Client: The target is a carph-isopro domain-containing protein from Hyphomicrobiales, with this sequence: MDTVSDIFDALNGPAAIARALDVKPSTASEMKRRGAIPGEYWAQLVEHARSVGCEEISYELIARIHAKAKGRLPPSMMAEEMSA

The starting nanobody is: DVQLVESGGGLVQAGGSLRVSCAASGRTSDISSMGWFRQAPGKEREFVAAIILSIGNTYYADSVKGRFTISRDSAKNTVYLQMNSLKPEDTAVYYCAAREPGSGGPLYDPNAYQYWGQGTQVTVSS

Consultant: Every structure and binding effect discussed here is predicted, and none is measured.

Client: Numbering straight along each chain, the first mutant is Ile55Trp, in the binder's CDR2. The isoleucine rests against the target's Arg19 and Ala20. What happens?

Consultant: The modelled interaction gets much weaker, and the model cannot place the binder with any confidence. The indole of tryptophan is probably too bulky for the space that isoleucine fills. The starting design stays.

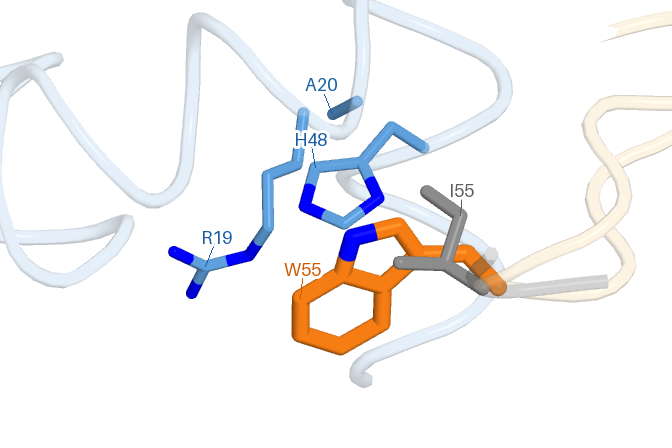
Ile55Trp is shown with the old side chain in gray, the new one in orange, and the target's Arg19, Ala20 and His48 in blue. Only one of the repeated predictions is pictured each time, with dashes for its possible hydrogen bonds; some don't hold up in repeat predictions, and the text doesn't count them.

Client: What about Leu107Asn in CDR3? The leucine lies against the target's Gln44, and its backbone hydrogen-bonds to that residue.

Consultant: By the model, this mutant is far less likely to bind, and no reliable pose emerges. Asparagine has the same backbone groups, so the likely loss is leucine's nonpolar packing surface. The edit is dropped.

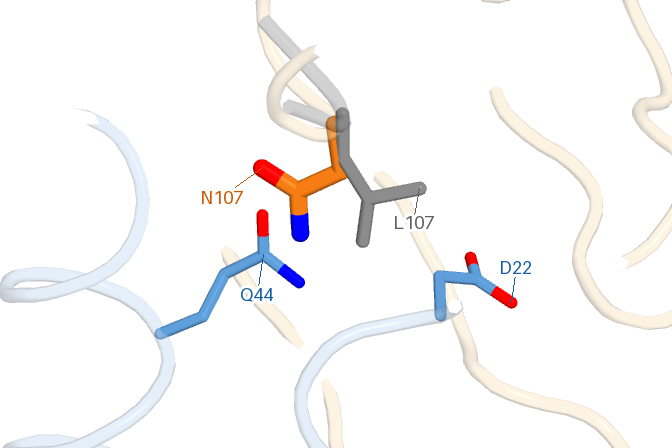
Leu107Asn appears with the target's Asp22 and Gln44.

Client: In CDR1, Ser32 hydrogen-bonds to the target's Asp22. How does Ser32His fare?

Consultant: Predicted binding is much weaker than for the starting design, and the binder's position becomes uncertain. A small hydroxyl may reach the carboxylate where an imidazole ring cannot fit, so serine stays.

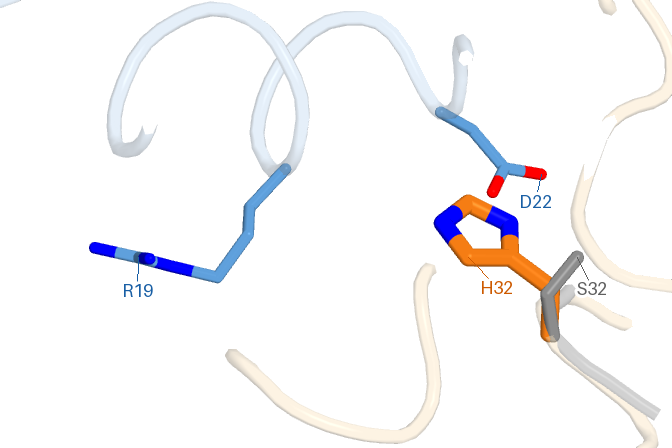
Ser32His is laid onto the earlier design's pose, beside the target's Arg19 and Asp22.

Client: The next mutant pairs Ser54Asp in CDR2 with Glu100Thr in CDR3. Neither original residue keeps a steady contact with the target.

Consultant: The modelled interaction gets stronger, making this the best design so far, and both edits carry forward. The binder's Asp54 just grazes the target's Arg19, Thr100 has no lasting contact, and the binder's Ile55 loses its packing against the target's Ala20. A negative charge near the arginine could help, as could removing one from a binder that faces several acidic residues. Since the edits come together, neither can take the credit.

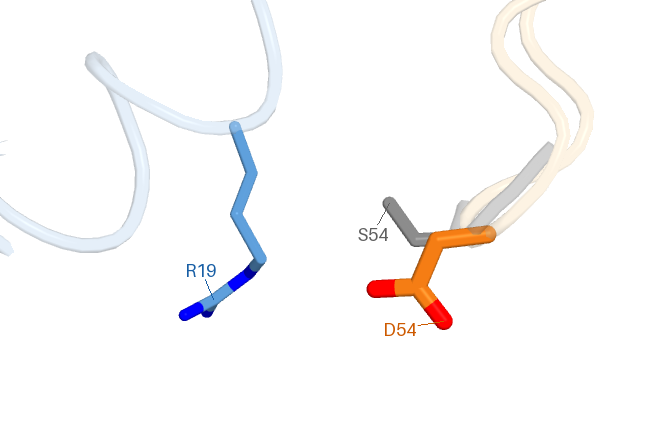
Ser54Asp is shown with the target's Arg19.

Client: On that background, what does Tyr59His do? This CDR2 tyrosine sits against the target's Gln44 and Glu47, both in a helix.

Consultant: The mutant is more likely to bind, by the model, and becomes the best design so far. His59 keeps both packing contacts and adds a hydrogen bond to the target's Glu47, which also gains a salt bridge from the binder's Lys65. The smaller ring plausibly puts a hydrogen-bond donor at a better distance from the carboxylate.

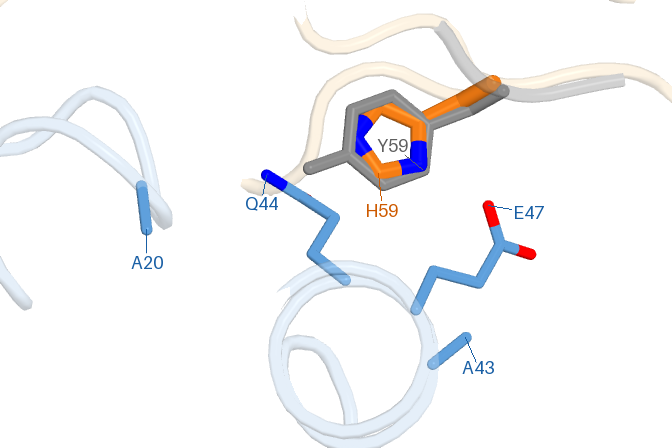
Tyr59His appears among the target's Ala20, Ala43, Gln44 and Glu47.

Client: Now take Ser32Arg with Gly105Leu. The serine bonds to the target's Asp22, and the CDR3 glycine's backbone hydrogen-bonds to the target's Tyr41.

Consultant: Together they weaken the modelled interaction greatly, leaving no dependable pose, and neither is kept. Arginine complements aspartate in charge but may be too long here, while leucine may crowd the loop or restrict its backbone. Either could be responsible.

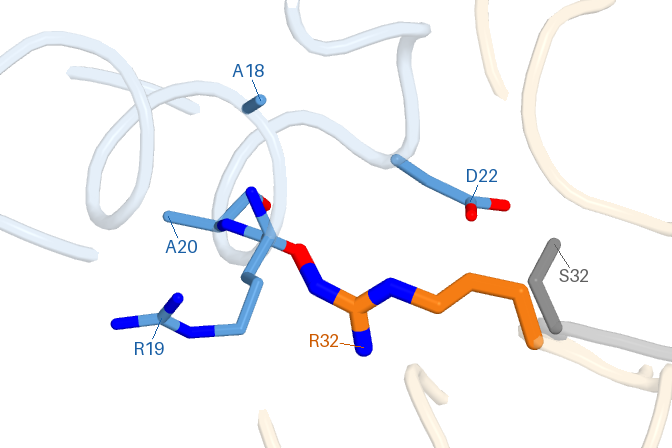
Ser32Arg is drawn with the target's Ala18, Arg19, Ala20 and Asp22.

Client: Pro110, in CDR3, makes no consistent contact with the target. What comes of Pro110Ile?

Consultant: Predicted binding strengthens, so Ile110 joins Asp54, His59 and Thr100 in the best design so far. The isoleucine has no consistent contact either. Meanwhile the binder's His59 stops packing against the target's Gln44, and its Lys65 loses the salt bridge to the target's Glu47. The contacts don't explain the gain, though replacing a rigid proline might let CDR3 settle differently.

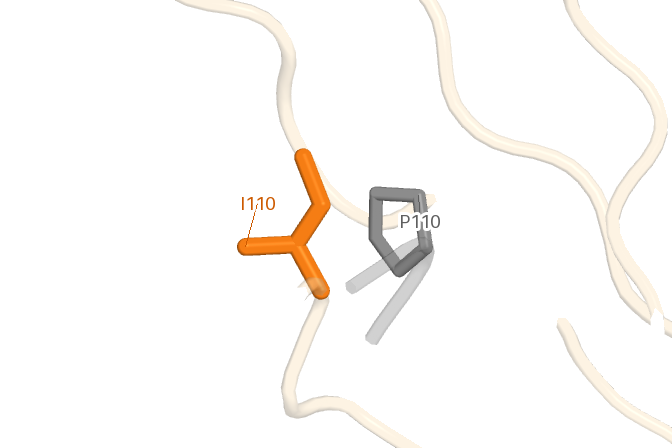
Pro110Ile is shown with no target residue near enough to draw.

Client: Back in CDR2, Ile52 presses against the target's Ala20 and Asp22. What about Ile52Thr?

Consultant: The modelled interaction becomes far weaker, so isoleucine stays. Threonine only brushes the target's Arg19, Ala20 and Asp22. The binder's Asn57 gains a hydrogen bond to the backbone of that alanine, and His59 again meets the target's Gln44, but these apparently cannot make up for the lost nonpolar bulk.

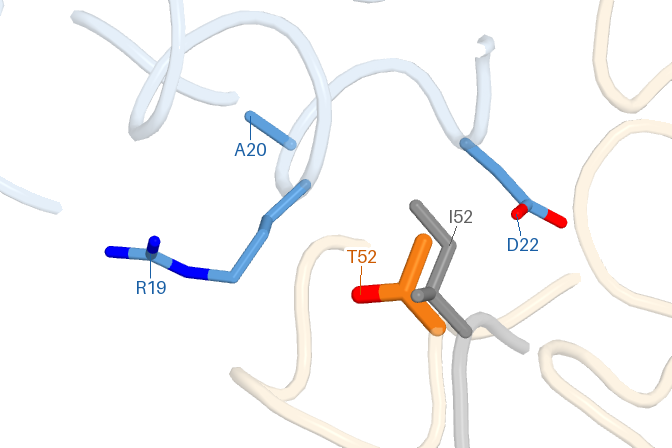
Ile52Thr appears with the target's Arg19, Ala20 and Asp22.

Client: Another mutant combines Arg99Gln and Leu107Val in CDR3. The arginine forms a salt bridge with the target's Asp22 and hydrogen-bonds to its backbone, while the leucine has its packing and backbone bond with the target's Gln44.

Consultant: This one is much less likely to bind, by the model, and is set aside. It has no trustworthy pose. Glutamine removes the positive charge and valine shortens the nonpolar reach, so two separate anchors may suffer, though their shares cannot be separated.

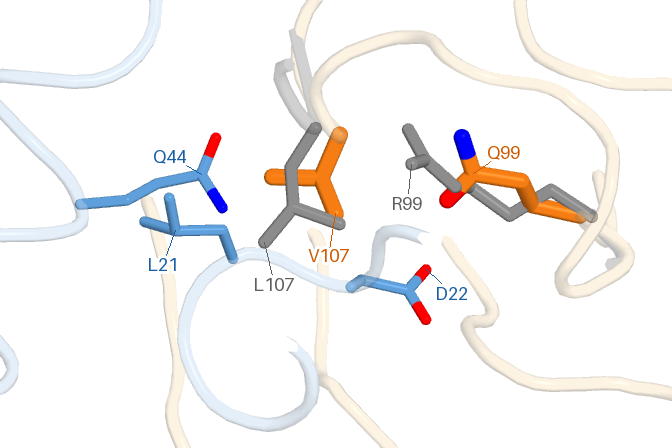
Arg99Gln and Leu107Val are overlaid on the earlier design's pose, with the target's Leu21, Asp22 and Gln44.

Client: What if Ile52Ser comes with the reversion His59Tyr? The isoleucine contacts the target's Ala20 and Asp22, and the histidine lies against the target's Glu47 and hydrogen-bonds to it.

Consultant: Predicted binding falls far below that of the best design so far. Ser52 holds no steady contact, and Tyr59 rests on the target's Gln44 and Glu47 without the hydrogen bond. Elsewhere, the binder's Asn57 bonds to the target's Ser51, and its Leu107 reaches the target's Asp22. Both edits probably cost something, given the earlier single changes at these positions, and neither carries forward.

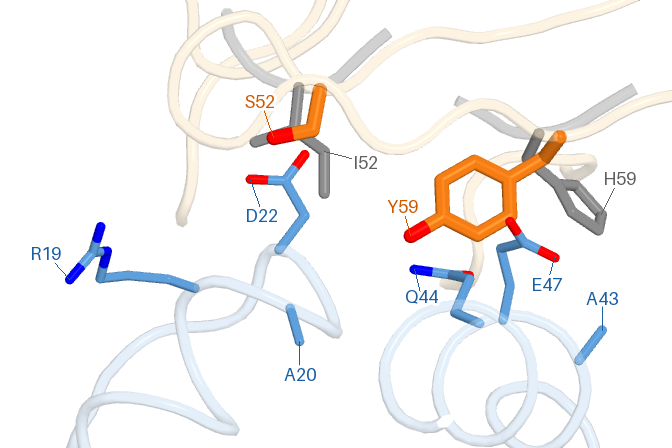
Ile52Ser and His59Tyr are shown with the target's Arg19, Ala20, Asp22, Ala43, Gln44 and Glu47.

Client: And Ile52Leu alone, at that same contact with the target's Ala20 and Asp22?

Consultant: The modelled interaction again gets much weaker, and Ile52 is retained. Leucine still lies against both residues, so the contacts alone don't account for it. Taken with the threonine and serine mutants, this suggests that the site prefers isoleucine's particular combination of size and branching close to the backbone.

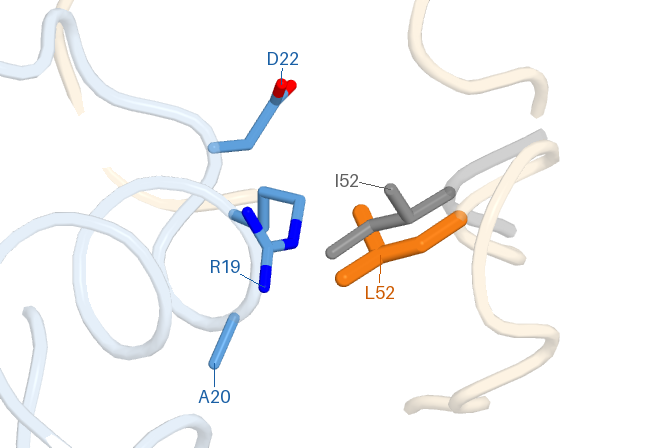
Ile52Leu is drawn beside the target's Arg19, Ala20 and Asp22.

Client: Tyr108 in CDR3 makes only glancing contact with the target's Glu40. How does Tyr108Ser compare?

Consultant: It is less likely to bind, by the model, though the drop is smaller than the other losses so far. Serine has no stable contact. The binder's Ile52 trades the target's Ala20 for Leu21, its Asn57 bonds to that alanine's backbone, and its His59 meets the target's Gln44. The aromatic ring may help position CDR3, and it stays.

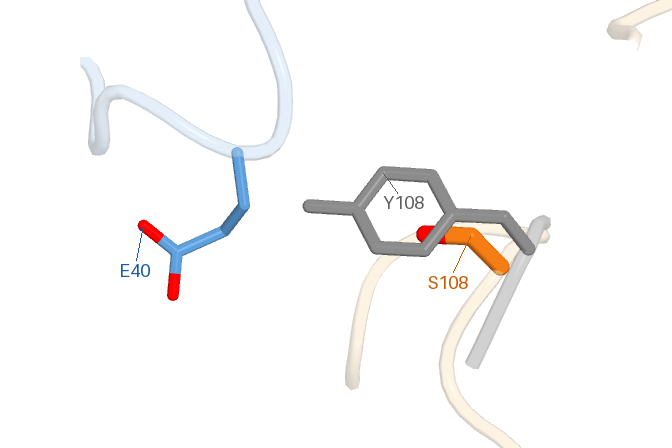
Tyr108Ser appears with the target's Glu40.

Client: What about Pro101Tyr? This CDR3 proline lightly touches the target's loop at Asp22, Val23 and Lys24.

Consultant: The model predicts much weaker binding, so the edit is discarded. Tyrosine finds no lasting contact, and the binder's Ile52 comes away from the target's Ala20. The compact, rigid proline may hold the neighboring stretch of CDR3 in a useful shape.

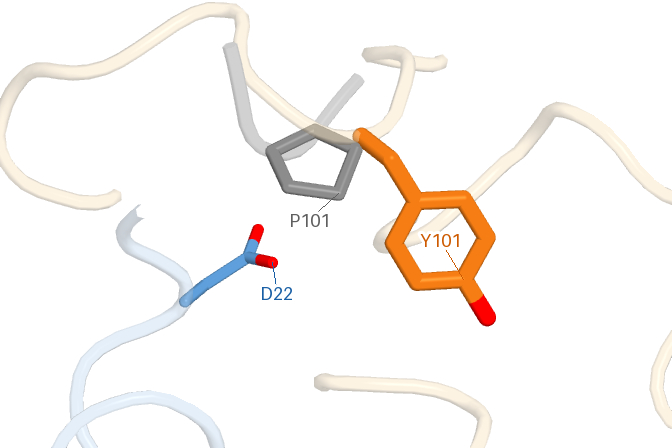
Pro101Tyr is shown with the target's Asp22.

Client: Gly104, also in CDR3, just skims the target's Tyr41. What does Gly104Ile do?

Consultant: It sharply weakens the modelled interaction, and glycine stays. Isoleucine makes no steady contact, although the binder's Lys65 regains its salt bridge to the target's Glu47 and its Tyr108 bonds to the backbone of the target's Glu40. Those gains don't explain the loss. Perhaps the loop needs backbone angles that glycine adopts easily and isoleucine resists.

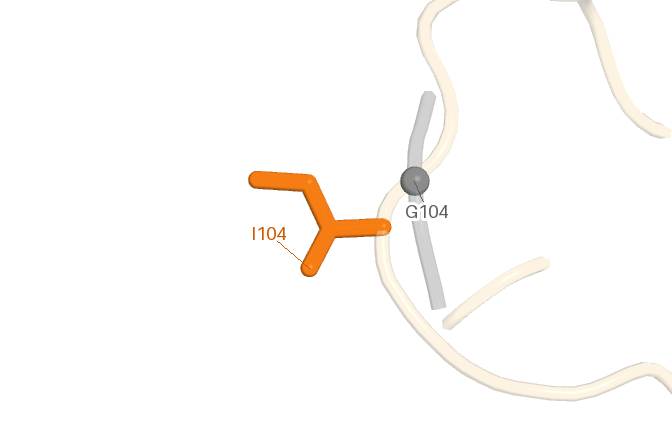
Gly104Ile is shown without target residues, as none lies close enough.

Client: Next is Arg99His, at the arginine that engages both the carboxylate and the backbone of the target's Asp22.

Consultant: Binding becomes far less likely, by the model, which settles on no convincing pose. Histidine is shorter and mostly uncharged at neutral pH, so it probably cannot reproduce that double grip. This fits the earlier mutant containing glutamine here, and arginine remains.

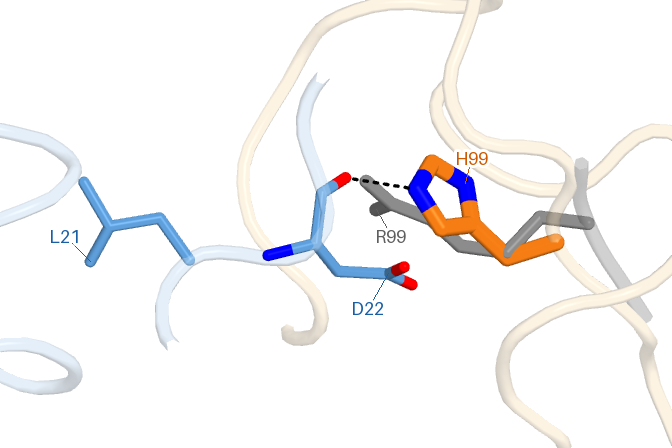
Arg99His appears beside the target's Leu21 and Asp22.

Client: In the best design so far, Pro106 of CDR3 nestles against the target's Glu40 and Tyr41. What happens with Pro106Glu?

Consultant: The modelled interaction gets far weaker, with no reliable placement of the binder. The edit would put a negative charge near the target's Glu40 and remove a ring that both packs and stiffens the loop. Either effect could matter, and proline is kept.

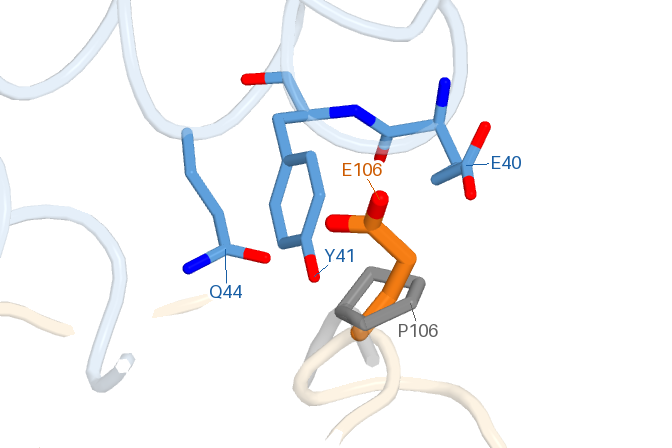
Pro106Glu is superimposed on the earlier design's pose, with the target's Glu40, Tyr41 and Gln44.

Client: The binder's Ile55 now leans only on the target's Arg19. How about Ile55Asn?

Consultant: Predicted binding drops steeply, so isoleucine stays. Asparagine hydrogen-bonds to that arginine's backbone, and the binder's Asn57 bonds to the backbone of the target's Ala20, while the binder's Ile52 loses its packing on that alanine. New hydrogen bonds must repay the cost of shedding water, and these seem a poor trade. Alongside the tryptophan result, this points to a medium-sized nonpolar side chain.

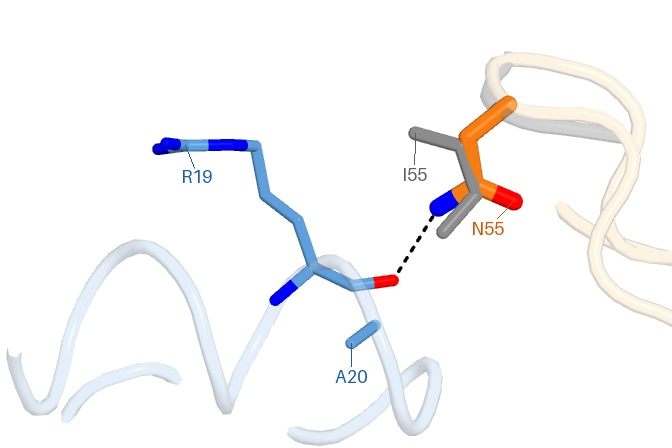
Ile55Asn is drawn with the target's Arg19 and Ala20.

Client: Ser33 in CDR1 is another hydrogen-bond partner of the target's Asp22. What does Ser33Lys give?

Consultant: It gives a mutant that is much less likely to bind, by the model, and whose pose is unresolved. Lysine offers the opposite charge to aspartate, but there is probably too little room for it, with the binder's Ser32, Ile52 and Arg99 gathered around the same residue. Serine is retained.

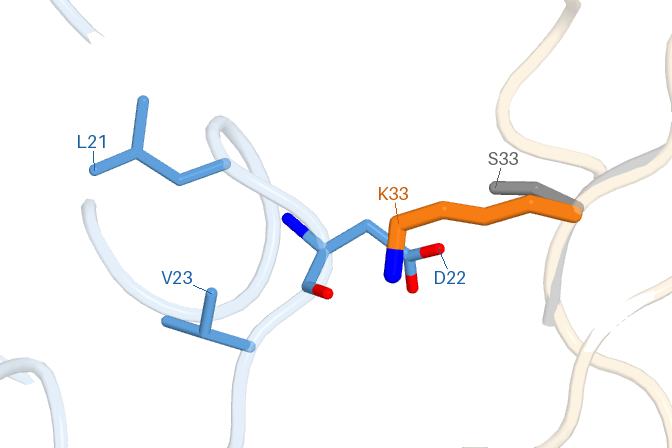
Ser33Lys is placed on the earlier design's pose, near the target's Leu21, Asp22 and Val23.

Client: Consider Asp54His with Gly105Phe. The aspartate grazes the target's Arg19, and the glycine's backbone bonds to the target's Tyr41.

Consultant: The modelled interaction is much weaker, and neither edit is adopted. The binder shifts on the target, His54 has no steady contact, and Phe105 only brushes the tyrosine, without the backbone bond. Both mutants with a large residue at 105 fare badly, which suggests crowding, but each carries a second edit. Here the lost negative charge could also contribute.

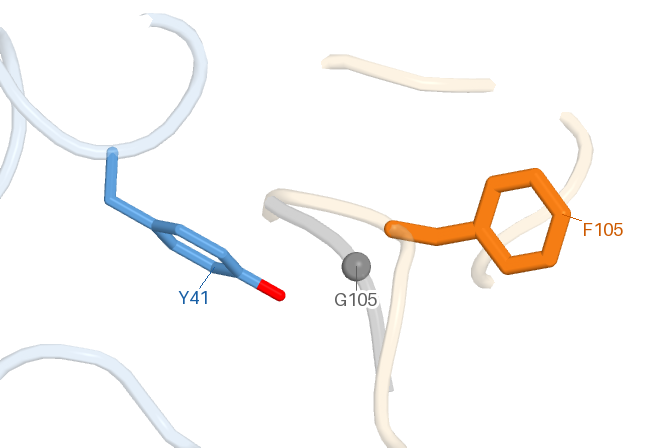
Gly105Phe is shown with the target's Tyr41.

Client: Which design comes out best overall?

Consultant: The one carrying Ser54Asp, Tyr59His, Glu100Thr and Pro110Ile. Its modelled interaction is much stronger than the starting design's, and its interface is predicted with confidence. Its sequence is: DVQLVESGGGLVQAGGSLRVSCAASGRTSDISSMGWFRQAPGKEREFVAAIILDIGNTHYADSVKGRFTISRDSAKNTVYLQMNSLKPEDTAVYYCAARTPGSGGPLYDINAYQYWGQGTQVTVSS

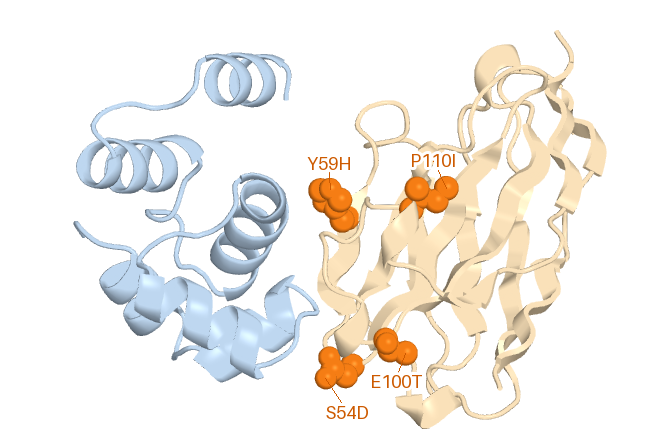
The whole final complex is shown with the target in pale blue, the binder in pale orange, and the side chains that differ from the start as orange spheres.

Client: So what does this target want from a binder?

Consultant: The predictions favor a close fit around the target's Asp22, with small hydroxyl side chains at binder positions 32 and 33 and a long, positive arginine at 99. Beside these, they favor isoleucine at 52, against the target's Ala20 and Asp22, and at 55, against its Arg19.

Along the target's helix from Glu40 to His48, the favored binder uses the backbones of Gly105 and Leu107 to bond to the target's Tyr41 and Gln44, with Pro106 and Leu107 supplying nonpolar packing. Histidine at binder position 59 bonds to the target's Glu47, and Asn57, which no mutant changes, bonds to its His48. Away from the main contacts, the model prefers isoleucine at 110, and Asp54 with Thr100 as a pair.

The predictions argue against bulky replacements for the CDR1 serines, even positive ones, and against polar residues at 52, 55 or 107. They also disfavor tryptophan at 55, an acid at 106, and even leucine at 52. The binder's Pro101, Gly104 and Tyr108 are best left alone despite their faint contacts, probably because they shape the loop that meets the target.